The binder covered a mixed surface on pyridoxamine 5'-phosphate oxidase from Frankiaceae, where strands, loops and short helical stretches brought nonpolar, polar and charged side chains together. All structures and outcomes reported here were computed from a structural model and, though plausible, have not been verified by experiment.

Target sequence: MSSWAIDHAGMRVLSDEDCATLLGSRQVGRVAFLLDGEVEIFPVAFVLDGSAVAFRSTIGTKLAATLDHATVAFEVDRFEPASRAGWSVVVKGTCEEVHDEAAQARLDSIGFRTWIERPETESQFRWVRIRPYSITGRALPPHPA

Starting minibinder, 74 residues: SKEKIVKKYKKKFKKLKKKLRKAMKKAKKTGTKKSYKKVQMVDFELGELANDFLDVMEEYGLSKKDYEKAMEDN

The second of the binder's three helices supplied most of the starting interface, reaching from target T58 across V28 and P43 to R26 and R78. The first and third helices lay against the region around target W115.

## Round 1: positions 40 and 46

In simulations of the complex, swapping Q to V at position 40 and L to M at position 46 gave less favorable predicted binding than the starting design, which remained the parent sequence. On helix 2, Q40 had hydrogen-bonded to the backbone of target R56 and touched F42, while L46 had rested on target W115. The variant could not be placed reliably. Valine's side chain cannot form hydrogen bonds, a plausible cost, although either swap could have been responsible.

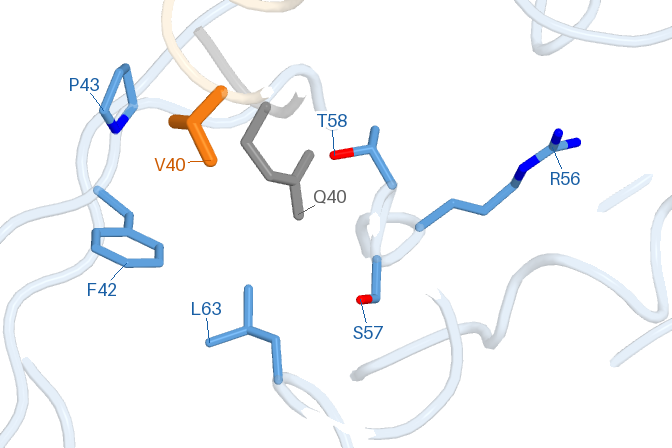
Q to V at position 40 near target F42, P43 and R56, with the old side chain gray, the new one orange and target residues blue. Only one of the repeated predictions is pictured each time, with dashes for its possible hydrogen bonds; the text goes by what most predictions agree on, which may be fewer bonds.

## Round 2: position 55

For D to V at position 55, the computed verdict was a loss. D55, on helix 2, had formed salt bridges with target R26 and R78. No dependable arrangement emerged with valine, but removing the negative charge that faced these arginines was the likely cause.

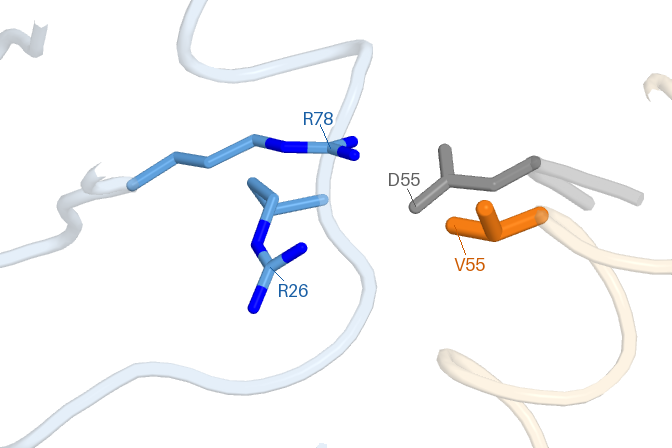
D to V at position 55 beside target R26 and R78.

## Round 3: positions 24 and 48

When binding was modelled for M to F at position 24 with E to Y at position 48, the result was a loss relative to the parent sequence. M24, on helix 1, had lain against target I116 and F125, whereas E48, on helix 2, had only grazed target V28. Either aromatic ring may have been hard to accommodate, but the variant's placement was too uncertain to tell.

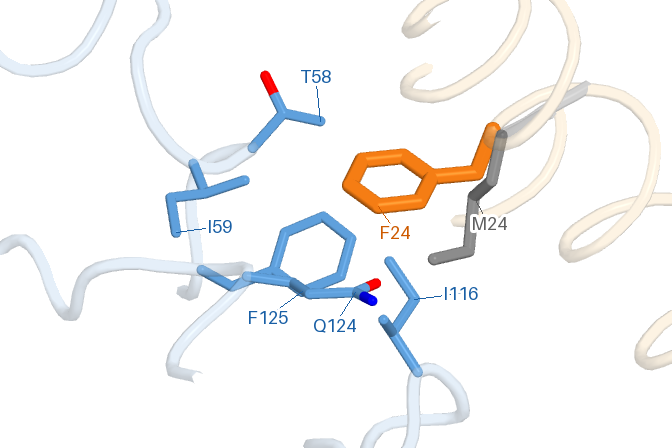
M to F at position 24, overlaid on the parent's pose near target I116 and F125.

## Round 4: positions 51 and 54

With N to A at position 51 and L to F at position 54, the predicted association deteriorated. Both original helix 2 residues had touched target Q27, and N51 had also hydrogen-bonded to its backbone and contacted target R26. Alanine could not have kept that bond, but without a trustworthy complex or separate swaps, the cause remained open.

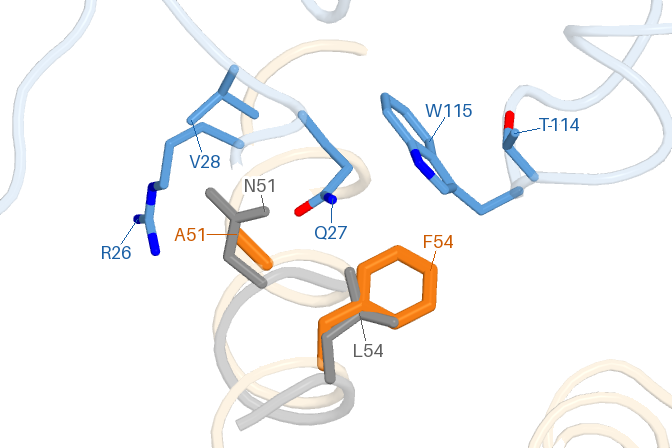
N to A at position 51 and L to F at position 54 near target R26 and Q27.

## Round 5: position 44

In terms of predicted binding, F to V at position 44 was a large improvement, and the variant became the parent sequence. From the middle of helix 2, valine met the same target residues as phenylalanine: V28, P43 and V44. Binder Q40 gained a hydrogen bond to the backbone of target P43, and binder Y36 reached target I59. The smaller side chain probably let the helix settle better while still covering the nonpolar patch.

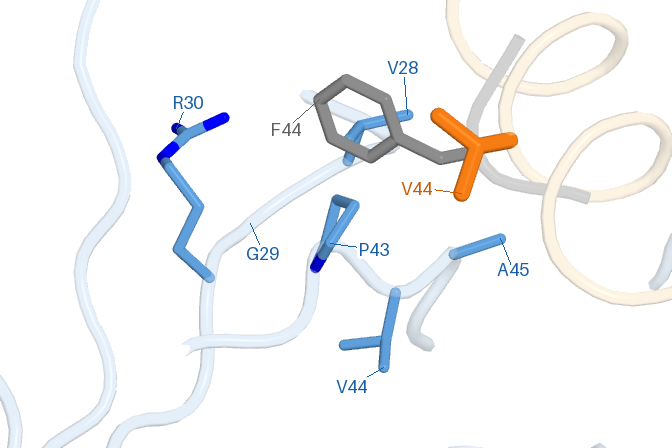
F to V at position 44 among target V28, P43 and V44.

## Round 6: positions 28 and 40

The pairing of K to E at position 28 and Q to N at position 40 was predicted to enhance affinity, and both swaps were carried forward. N40 kept the bond to the backbone of target P43, added one to T58 and touched I59. On helix 1, E28 retained lysine's contact with target Q124 but lost T121, and binder R21 gained a salt bridge with target E117. The shorter amide appeared to suit its polar neighbors, though its contribution was not isolated.

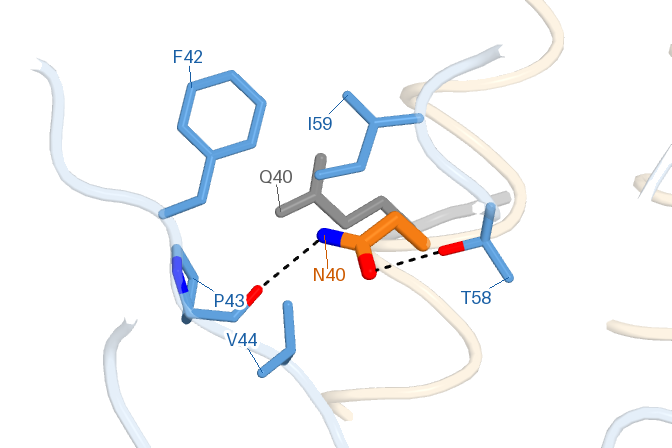
Q to N at position 40 near target P43, T58 and I59.

## Round 7: positions 43 and 50

In simulations, the variant with D to E at position 43 and A to L at position 50 was predicted to bind more favorably than the parent sequence and replaced it. D43, on helix 2, had lain against nonpolar target I116, whereas E43 formed a salt bridge with target R113, perhaps owing to its extra methylene. Further along the helix, position 50 exchanged target W115 for Q27. Either swap could have supplied the gain.

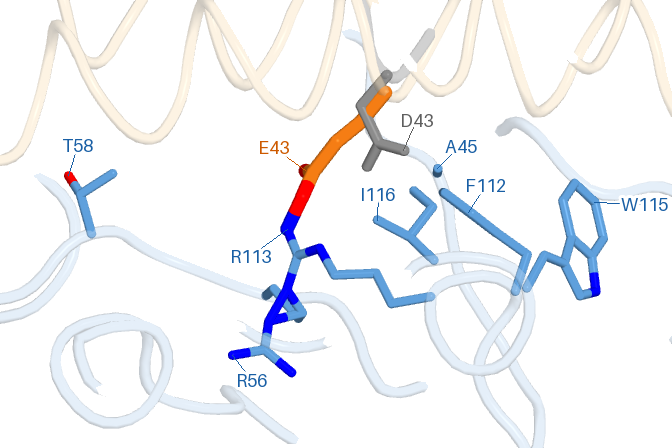
D to E at position 43 near target R56, R113 and I116.

## Round 8: positions 36 and 71

The computed verdict on Y to E at position 36 with M to Q at position 71 was a gain, and both entered the parent sequence. Y36, early in helix 2, had rested on target T58 and F125. Glutamate kept the F125 contact and hydrogen-bonded to target Q124 and to both the backbone and side chain of T61. Binder A27 also met target F125, while position 71, on helix 3, lost its contact with target W115. The new polar bonds may have outweighed this loss and reduced packing along helix 1.

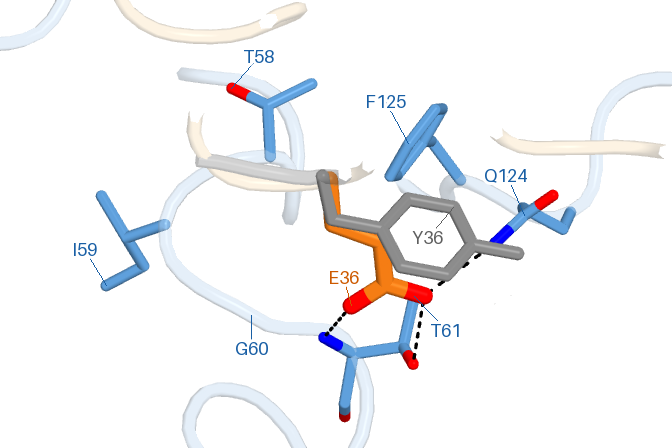
Y to E at position 36 near target T61, Q124 and F125.

## Round 9: position 43

Modelled binding for E to V at position 43 showed a large loss. In the parent sequence, E43 now formed a salt bridge with target R56 and a hydrogen bond with T58. Valine could offer neither, which probably explained why no convincing complex emerged.

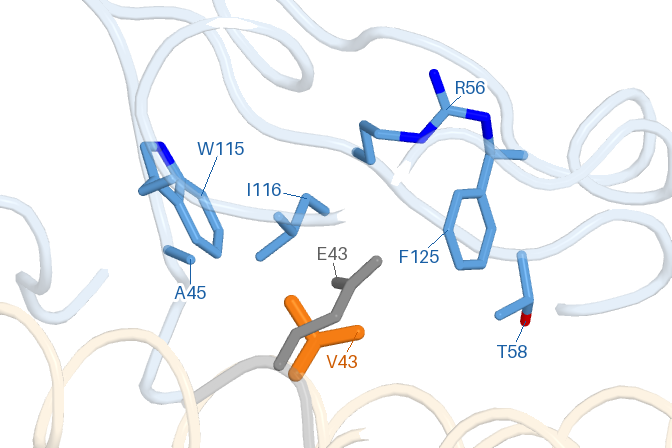
E to V at position 43 near target R56 and T58.

## Round 10: position 27

With A to G at position 27, the predicted association deteriorated sharply. The alanine methyl on helix 1 had sat against target F125, whereas glycine only brushed Q124. Binder E36 also lost target F125, and binder E28 lost a backbone hydrogen bond to target Q124. The methyl may have organized this corner, and glycine may also have loosened the helix.

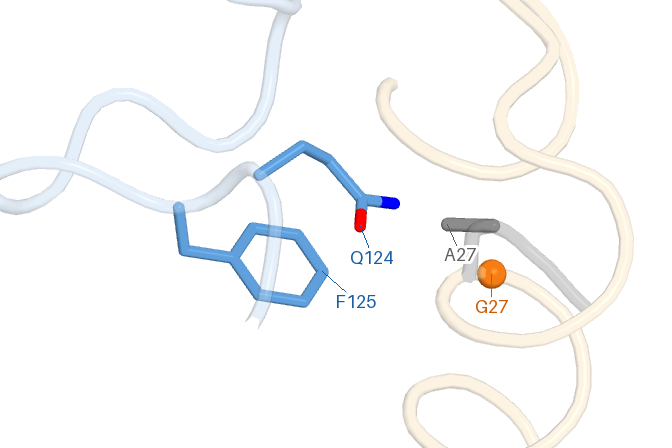
A to G at position 27 beside target Q124 and F125.

## Round 11: positions 46 and 55

In predicted binding, L to T at position 46 with D to E at position 55 was a step backward. T46 contacted target W115, which leucine by then only skimmed, and E55 preserved the salt bridges to target R26 and R78. These local contacts did not explain the decline, although binder M24 and E28 lost contacts with target P119 and Q124, respectively.

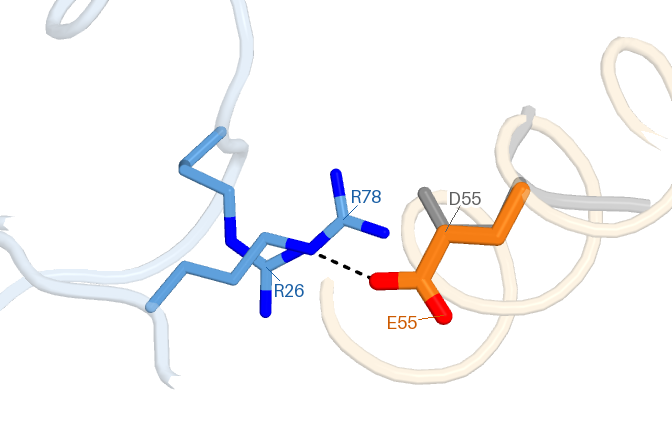
D to E at position 55 beside target R26 and R78.

## Round 12: positions 20 and 21

Swapping L to F at position 20 and R to L at position 21 was predicted to roughly preserve affinity, and the parent sequence stayed unchanged. On helix 1, position 20 moved from target E117 to I116, while L21 touched target E117 without arginine's salt bridge. Added packing, including binder K17 against target W115 and I116, may have offset the lost charge pair.

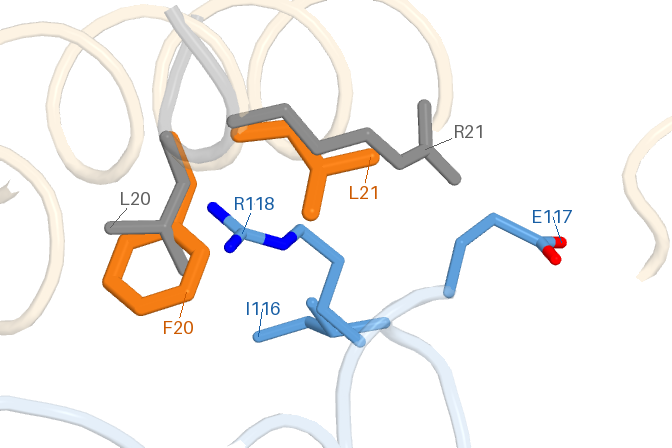
L to F at position 20 and R to L at position 21 near target I116 and E117.

## Round 13: positions 43 and 55

In simulations, E to R at position 43 with D to E at position 55 gave far less favorable predicted binding. The variant found no reliable position on the target. E55 had kept its salt bridges in round 11, so suspicion fell mainly on R43, which put a positive charge where an acid had paired with target R56.

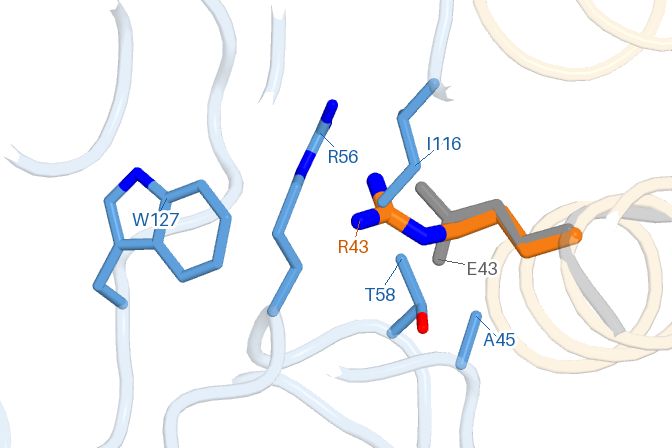
E to R at position 43, overlaid on the parent's pose near target R56 and T58.

## Round 14: positions 46 and 48

For L to F at position 46 with E to S at position 48, the computed verdict was a gain, and both were kept. F46 lay against target W115 and I116, where leucine had scarcely reached W115, and binder F13, K17 and L20 regained contacts with that patch. S48 largely withdrew from target V28, and binder E43 lost target T58. The aromatic ring plausibly filled out a nonpolar cluster, although serine may also have contributed.

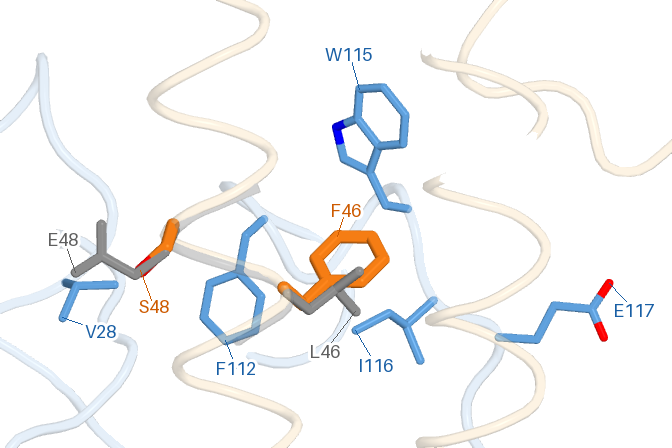
L to F at position 46 and E to S at position 48 near target V28, W115 and I116.

## Round 15: positions 17 and 50

When K to M at position 17 and L to K at position 50 were examined, the result was a large predicted loss of binding. L50 had touched target Q27, F112 and W115, whereas lysine kept only W115 and bonded to the backbone of T114. Position 17, on helix 1, shifted from target W115 to E117, and binder E43 lost its salt bridge with target R56. A charge beside the aromatic patch may have been costly, but the swaps were not separated.

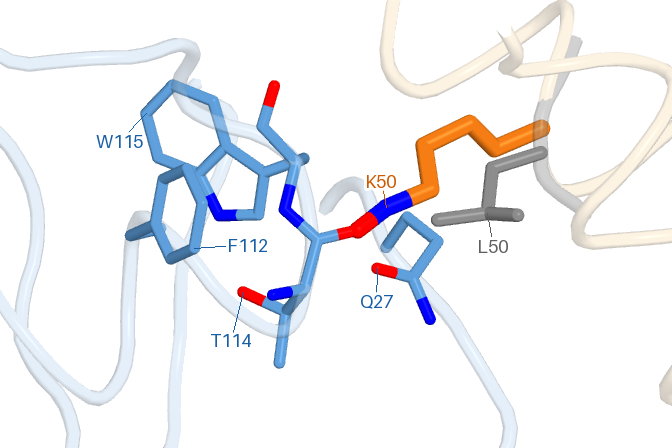
L to K at position 50 near target F112, T114 and W115.

## Round 16: positions 28 and 55

With E to L at position 28 and D to V at position 55, the modelled association worsened greatly. E28 had made only glancing contact with target T121 and Q124, while D55 had paired with target R26 and R78. Valine had already been unfavorable alone in round 2, and the complex was too uncertain to reveal what leucine added.

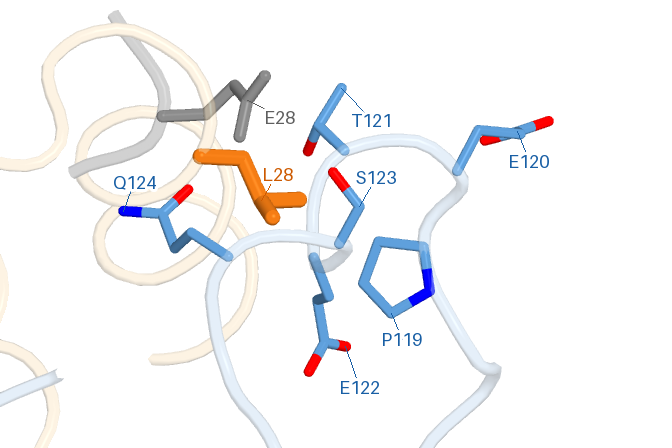
E to L at position 28, overlaid on the parent's pose near target T121 and Q124.

## The resulting design

The best design arose in round 14 and was predicted to bind far better than the start, with a confidently modelled interface. Its retained swaps gave E28, E36, N40, E43, V44, F46, S48, L50 and Q71.

Final sequence: SKEKIVKKYKKKFKKLKKKLRKAMKKAEKTGTKKSEKKVNMVEVEFGSLLNDFLDVMEEYGLSKKDYEKAQEDN

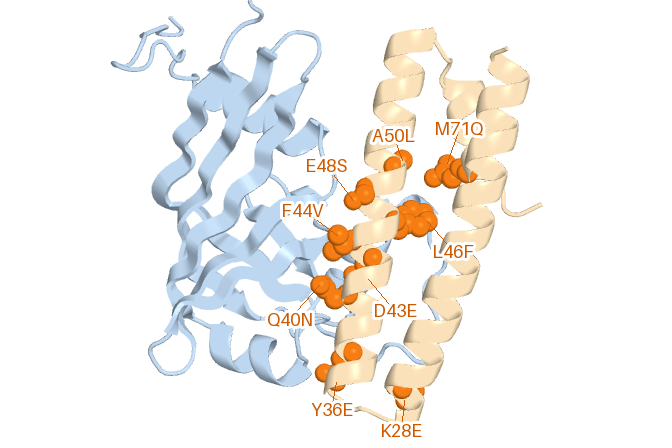
The final complex, with the target pale blue, the binder pale orange and side chains that differ from the start as orange spheres.

The predictions favored an interface carried by helix 2. Single swaps gave the clearest support for a compact nonpolar residue at position 44, an acid at 43 facing target R56 and R113, an acid at 55 facing target R26 and R78, and alanine at helix 1 position 27 against target F125. Paired swaps suggested hydrogen-bonding side chains at binder positions 36, 40 and 51, with an aromatic residue at 46 and leucine at 50 around target W115. The predictions disfavored removing either acid, a bulky ring at 44 and glycine at 27, and, less certainly, a positive charge at 43 or 50.